The binder, a nanobody, covered a surface made of two loops, their neighbouring strands and the edge of an N-terminal helix on its target, an MmcQ/YjbR family DNA-binding protein from Bacteroidota.

Target sequence: MTLEDLRQTCISLPHVTEDVKYGTDLCFSIGNKIFCGTRIEGPFRTGIKCEESDFAHLVEREGIVPMPRLSKTFWIRIEKANSLTPAEWKNYLRKSYALVLSTLPLKVRQSLK

Starting nanobody: EVQLVESGGGLVQAGGSLRLFCAASGFSISDYLMAWLRQAPGKRREWVAYITRTRYTLYADSVRDRFTISRDNAKNTVSLQMNSLKPEDTAIYFCAAVDPYEDHSDRGDFGADHWGQGTQVTVSS

Residues are numbered sequentially along each chain, not by an antibody scheme. The nanobody's CDR3 lay across the target loops Y22–T24 and I40–P43. Its CDR2 reached from target E41, over the hydrophobic V20, L26 and I40, to L3 and E4 on the helix, and CDR1 and the framework added further contacts.

Every structure and every shift in binding came from computation, and none was checked by experiment. Each variant carried one change and was compared with the incumbent, the best design up to that point.

## Variant 1: Y101E

With Y101E introduced, the predicted verdict for binding was improvement. In CDR3, Y101 had rested against target G42 and P43, whereas the glutamate only grazed these and R39. The gains appeared next door: binder P100 and E102 made backbone hydrogen bonds to target R39, and binder D103 formed a salt bridge with target R45. A smaller, acidic residue may have let the loop settle against these arginines. This variant became the incumbent.

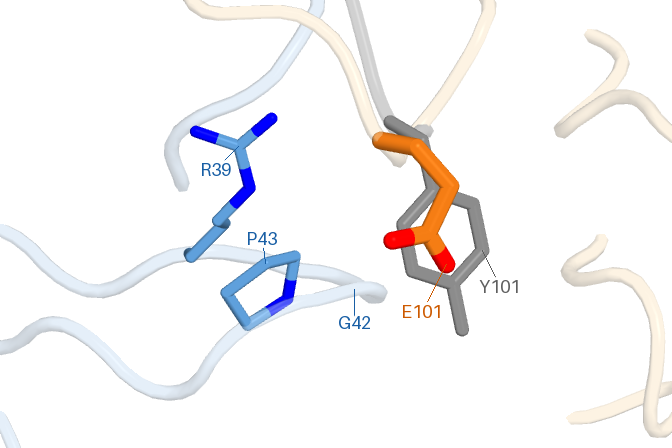
Y101E beside target R39, G42 and P43, with the old side chain in gray, the new one in orange and target residues in blue. The close-ups each come from a single predicted structure, whose polar contacts are dashed; the description keeps to bonds found in a majority of the models.

## Variant 2: H104Y

The computed affinity conferred by H104Y trailed that of the incumbent. The CDR3 histidine had lain against target Y22 and T24, and tyrosine kept both while adding G23. The wider contact brought no benefit, perhaps because the larger ring fitted this loop less comfortably.

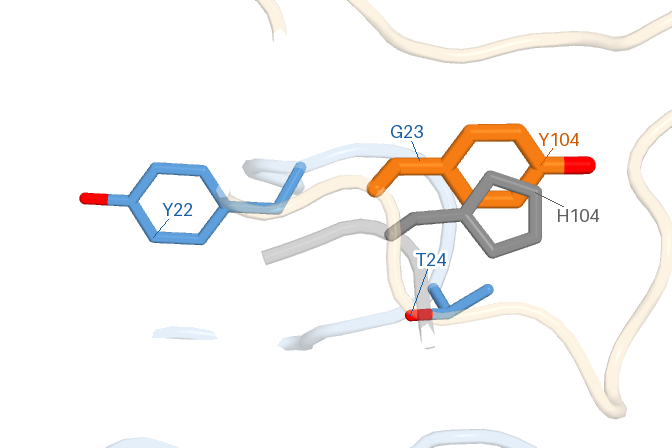
H104Y with target Y22, G23 and T24.

## Variant 3: S105P

In models of the complex, the S105P variant bound less favorably than the incumbent. Serine and proline alike only brushed target Y22 from CDR3, and binder D103 gained a salt bridge with target R39. These contacts did not explain the decline.

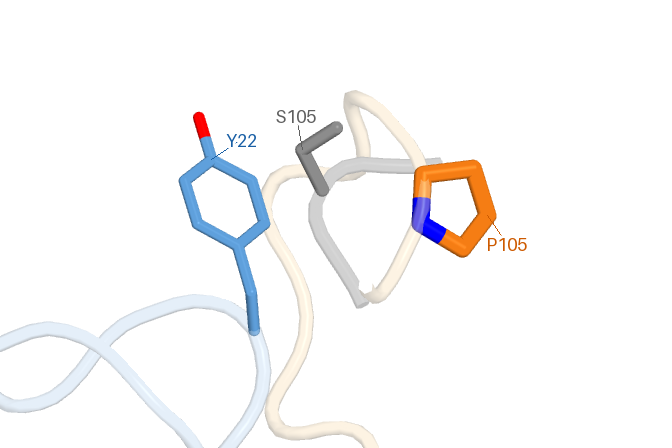
S105P next to target Y22.

## Variant 4: R53L

With R53L, the nanobody was expected to bind far less avidly. R53 in CDR2 had held target E41 through a salt bridge, a backbone hydrogen bond and close packing. The leucine variant could not be placed reliably on the target, so its contacts were unknown, but loss of the charge pair was a likely cause.

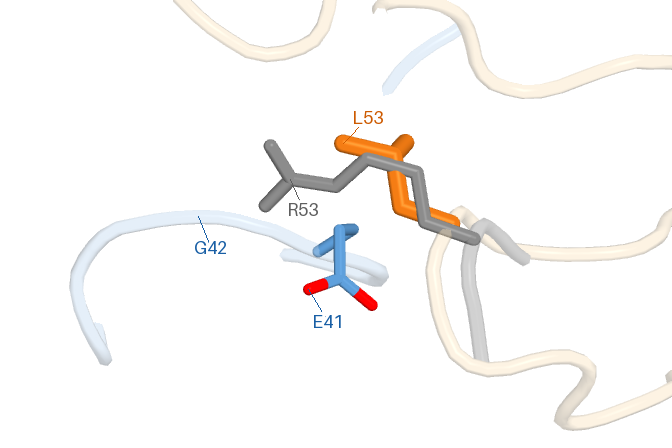
R53L with target E41 and G42.

## Variant 5: P100K

P100K left the nanobody a much weaker binder by prediction. The CDR3 proline had sat against target E41 and made a backbone hydrogen bond to target R39. With lysine, no dependable arrangement of the complex emerged. Proline's rigidity may have shaped the loop, and a positive charge near R39 could also have been unwelcome.

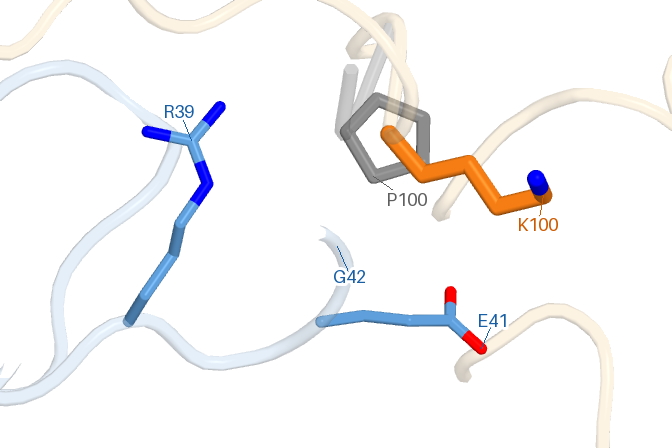
P100K laid onto the earlier design's pose, with target R39, E41 and G42.

## Variant 6: L33W

What L33W did to modelled binding was leave it about as it was. In CDR1, leucine had touched target I40, while tryptophan also reached T24 and E41, and the nanobody shifted. Binder T52 and T54 gained hydrogen bonds to target E41, but binder R53 lost its packing and backbone bond there, and framework W47 no longer packed against target D19. Gains and losses seemed to cancel, and L33 was retained.

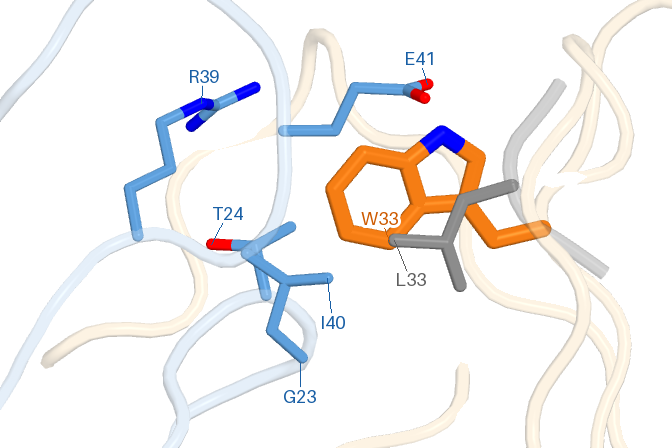
L33W among target G23, T24, R39, I40 and E41.

## Variant 7: D99E

Once D99E was introduced, the computed verdict was a large impairment of binding. The CDR3 aspartate had only skimmed target T24 and R39, and glutamate kept just the faint T24 contact. So small a difference did not account for the result. Since the charge was unchanged, the extra length may have disturbed the loop's own shape.

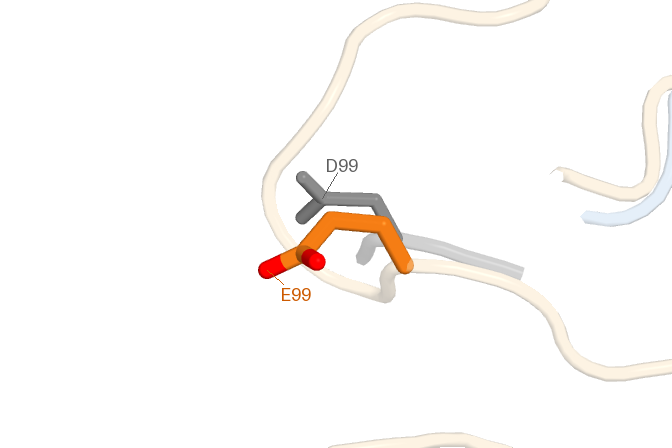
D99E, with no target residue close enough to be drawn.

## Variant 8: H104W

The affinity predicted for H104W fell below the incumbent's. Tryptophan met the same target residues as histidine, Y22 and T24, so its bulk found no new partner. Together with the tyrosine result, this suggested that large rings suited this CDR3 position poorly.

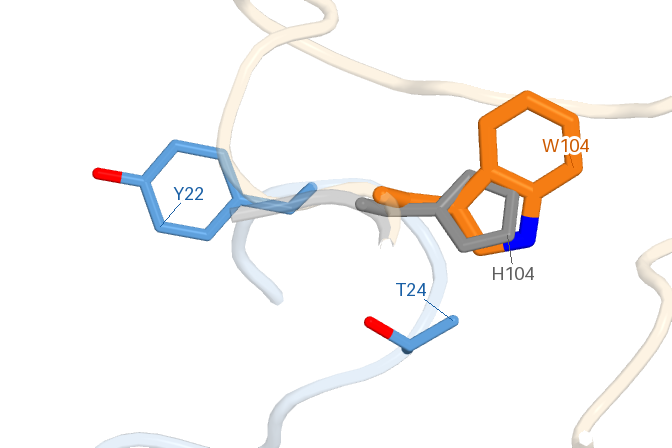
H104W beside target Y22 and T24.

## Variant 9: S105I

In the modelled complex, the S105I variant bound less well than the incumbent. Isoleucine turned serine's glancing contact with target Y22 into real packing, which by itself offered no reason for a loss. A branched, hydrophobic side chain may have been awkward for this stretch of CDR3.

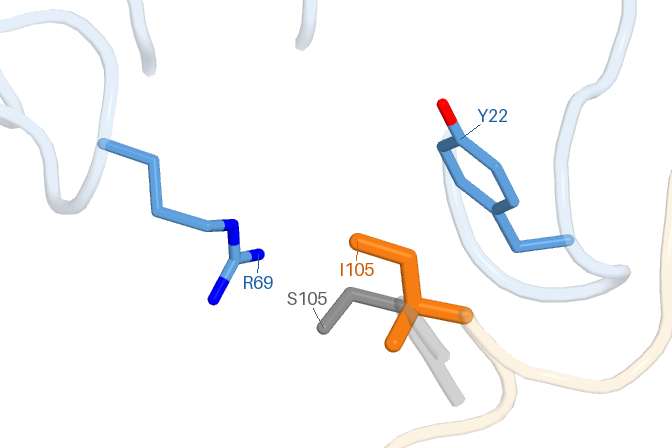
S105I with target Y22 and R69.

## Variant 10: L33I

With L33I, the nanobody was predicted to bind much as before. Isoleucine preserved the CDR1 contact with target I40 and extended it to E41, to which binder T54 also gained a backbone hydrogen bond. The position appeared to accept hydrophobic side chains of different shapes, all of which covered I40. The change was not carried forward.

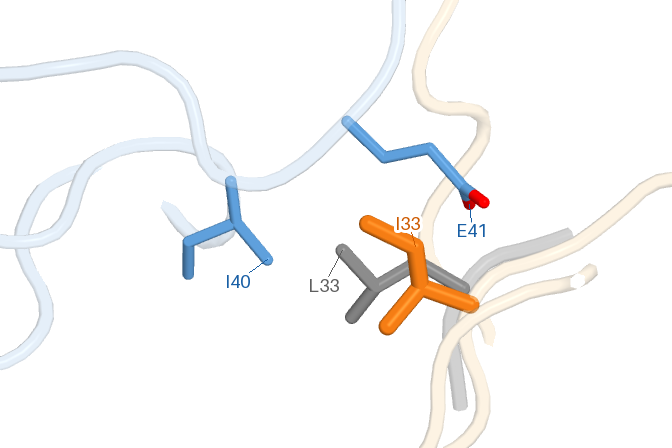
L33I against target I40 and E41.

## Variant 11: E101I

E101I made the nanobody a weaker binder in the calculations. Glutamate had lightly touched target R39, G42 and P43. Isoleucine made a backbone hydrogen bond to R39, but the salt bridge from binder D103 to target R45 disappeared. That bridge had also been absent with tyrosine at 101, suggesting that glutamate helped by positioning its CDR3 neighbours.

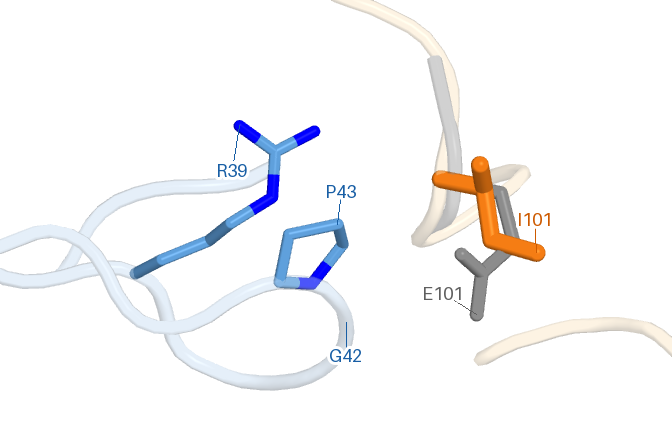
E101I near target R39, G42 and P43.

## Variant 12: F110S

The predicted effect of F110S was to leave binding roughly unchanged. The CDR3 phenylalanine had leaned on target V20 and G23. With serine, that packing gave way to a hydrogen bond between its backbone and that of G23, which may have compensated for the missing ring. The incumbent kept F110.

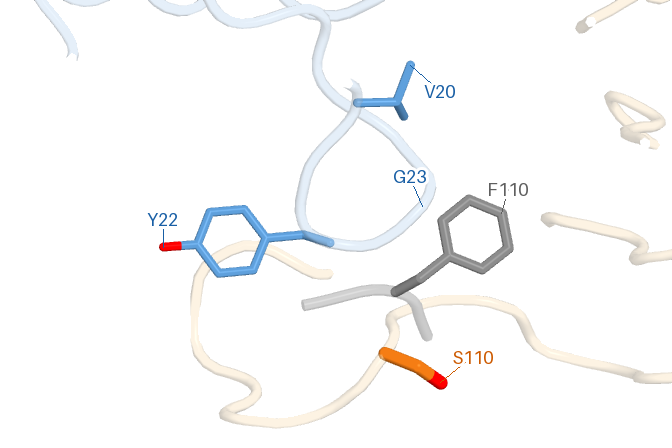
F110S with target V20, Y22 and G23.

## Variant 13: Y56D

With Y56D in place, the verdict for modelled binding was severe impairment. The CDR2 tyrosine had lain against L3 and E4 of the target helix and hydrogen-bonded to E4. Aspartate, shorter and of the same charge as E4, held no lasting contact. New framework contacts, from W47 to target E18 and from D61 to target R7, apparently fell well short of replacing it.

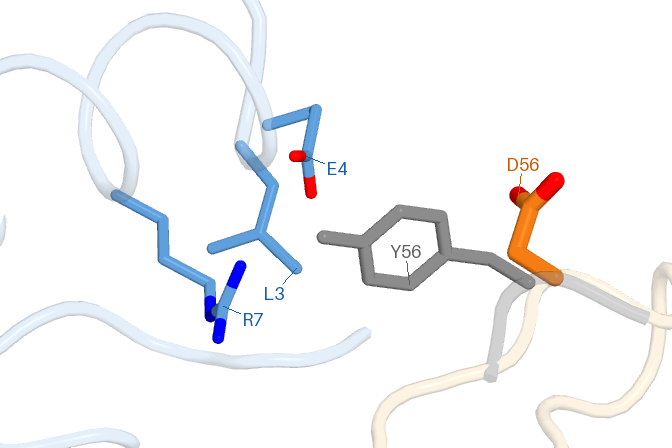
Y56D beside target L3, E4 and R7.

## Variant 14: R53Y

The expected affinity with R53Y lagged far behind the incumbent's. Arginine's salt bridge, backbone bond and packing with target E41 gave way to a complex too uncertain to interpret. An aromatic residue had now fared as badly as an aliphatic one, pointing to a need for positive charge at this CDR2 position.

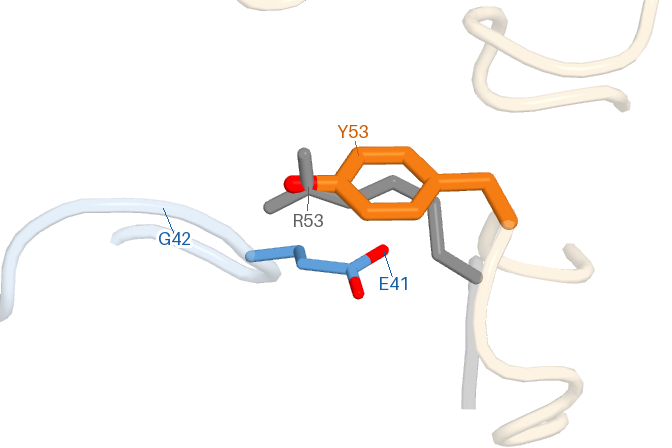
R53Y near target E41 and G42.

## Variant 15: D99S

In the computed complex, the D99S variant bound less favorably than the incumbent. Serine kept the marginal contact with target T24 but not that with R39. Binder L33 gained packing against target E41, while binder D103 lost its bridge to target R45. With both a longer acid and a small neutral residue disfavored, aspartate's length and charge may together have organized CDR3.

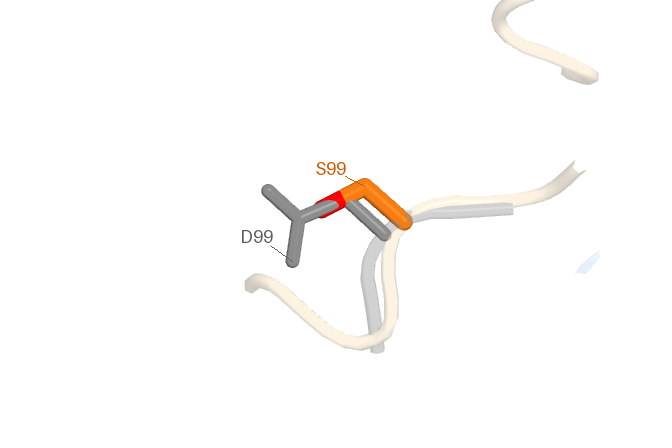
D99S, with no target residue near enough to appear.

## Variant 16: Y56H

With Y56H, the nanobody was predicted to hold the target much less avidly. Histidine sustained neither tyrosine's packing against target L3 and E4 nor its hydrogen bond to E4. Since histidine is not acidic, repulsion could not explain both losses at this position. More probably, neither replacement had the reach to engage the helix.

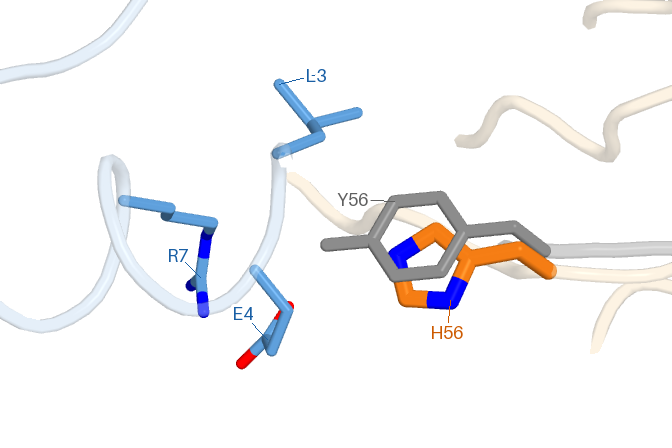
Y56H with target L3, E4 and R7.

## Variant 17: H104N

H104N left the nanobody about as good a binder in the predictions. Asparagine gave up histidine's contact with target T24, but stayed against Y22 and hydrogen-bonded to its backbone. A compact polar residue thus seemed acceptable where larger rings had not been. H104 stayed in the incumbent.

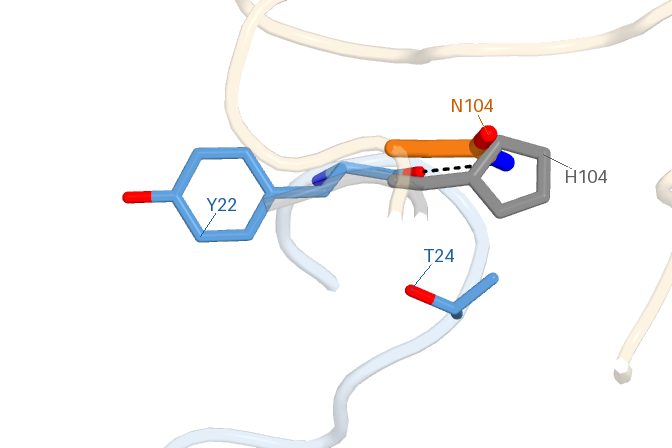
H104N next to target Y22 and T24.

## Variant 18: V98Y

What V98Y did to predicted binding was strengthen it greatly. Near the start of CDR3, valine had contacted only target G23. Tyrosine covered both G23 and T24, and binder L33 gained contact with T24 too. Glycine leaves a loop's backbone exposed, and a broad ring probably filled the space over it better than valine could. This variant, carrying Y101E and V98Y, became the incumbent.

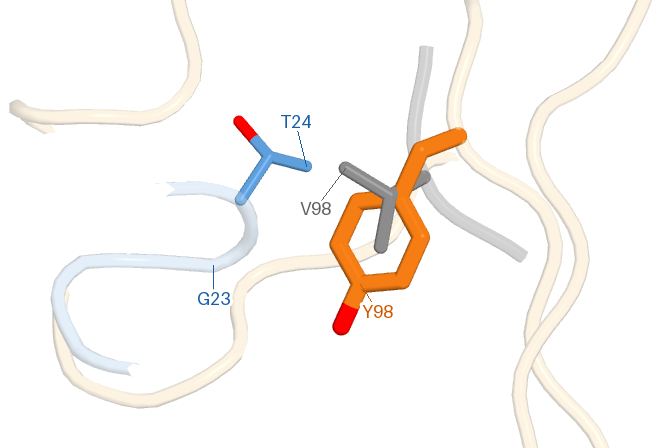
V98Y against target G23 and T24.

## Variant 19: S105P

When S105P was introduced into the new incumbent, the computed verdict for binding was essentially no change. Serine had grazed target Y22 and R45, whereas proline made no persistent contact. Binder D103 gained a salt bridge with target R39, and binder D106 settled against Y22. The same change had been unfavorable before V98Y, so its cost seemed to depend on the rest of CDR3. It was not adopted.

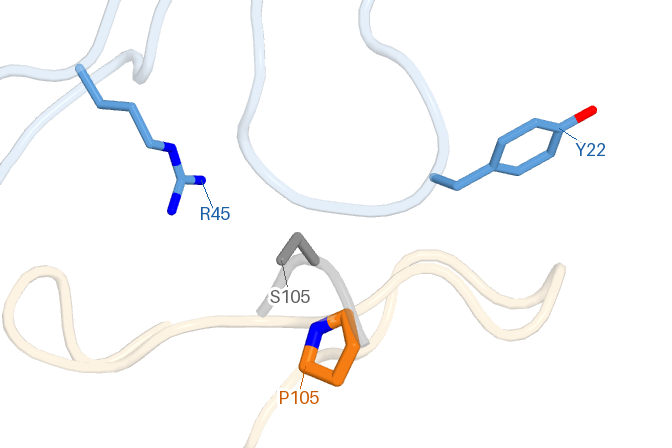
S105P with target Y22 and R45.

## The resulting design

The best design overall was variant 18, which combined V98Y and Y101E. It was predicted to bind far better than the starting nanobody, and its interface was modelled with confidence.

Final sequence: EVQLVESGGGLVQAGGSLRLFCAASGFSISDYLMAWLRQAPGKRREWVAYITRTRYTLYADSVRDRFTISRDNAKNTVSLQMNSLKPEDTAIYFCAAYDPEEDHSDRGDFGADHWGQGTQVTVSS

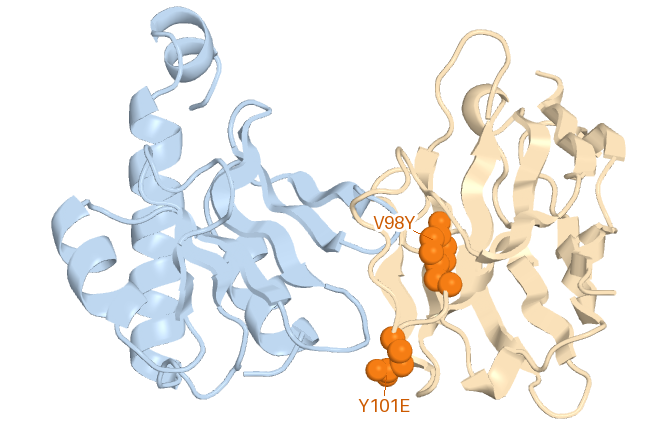
The whole final complex, with the target in pale blue, the binder in pale orange and the side chains changed by V98Y and Y101E as orange spheres.

For this target, the predictions favored keeping two CDR2 anchors: arginine at 53 to pair with target E41, and tyrosine at 56 to reach target L3 and E4. In CDR3 they favored tyrosine at 98 over target G23 and T24, followed by aspartate at 99, proline at 100 and glutamate at 101. That run probably presented the loop's backbone to target R39 and binder D103 to target R45. Binder W47, Y50 and L58 covered the hydrophobic patch of target V20, L26 and I40, but were never varied.

There was latitude for other hydrophobic residues at binder position 33, asparagine at 104 and serine at 110. The predictions disfavored uncharged replacements at 53, shorter side chains at 56, glutamate or serine at 99, lysine at 100, tyrosine or isoleucine at 101, large rings at 104 and isoleucine at 105, where proline was neutral at best. Added contact alone was a poor guide: the favored designs covered the target's glycine-containing loop while preserving the charge pairs and the hold on its helix.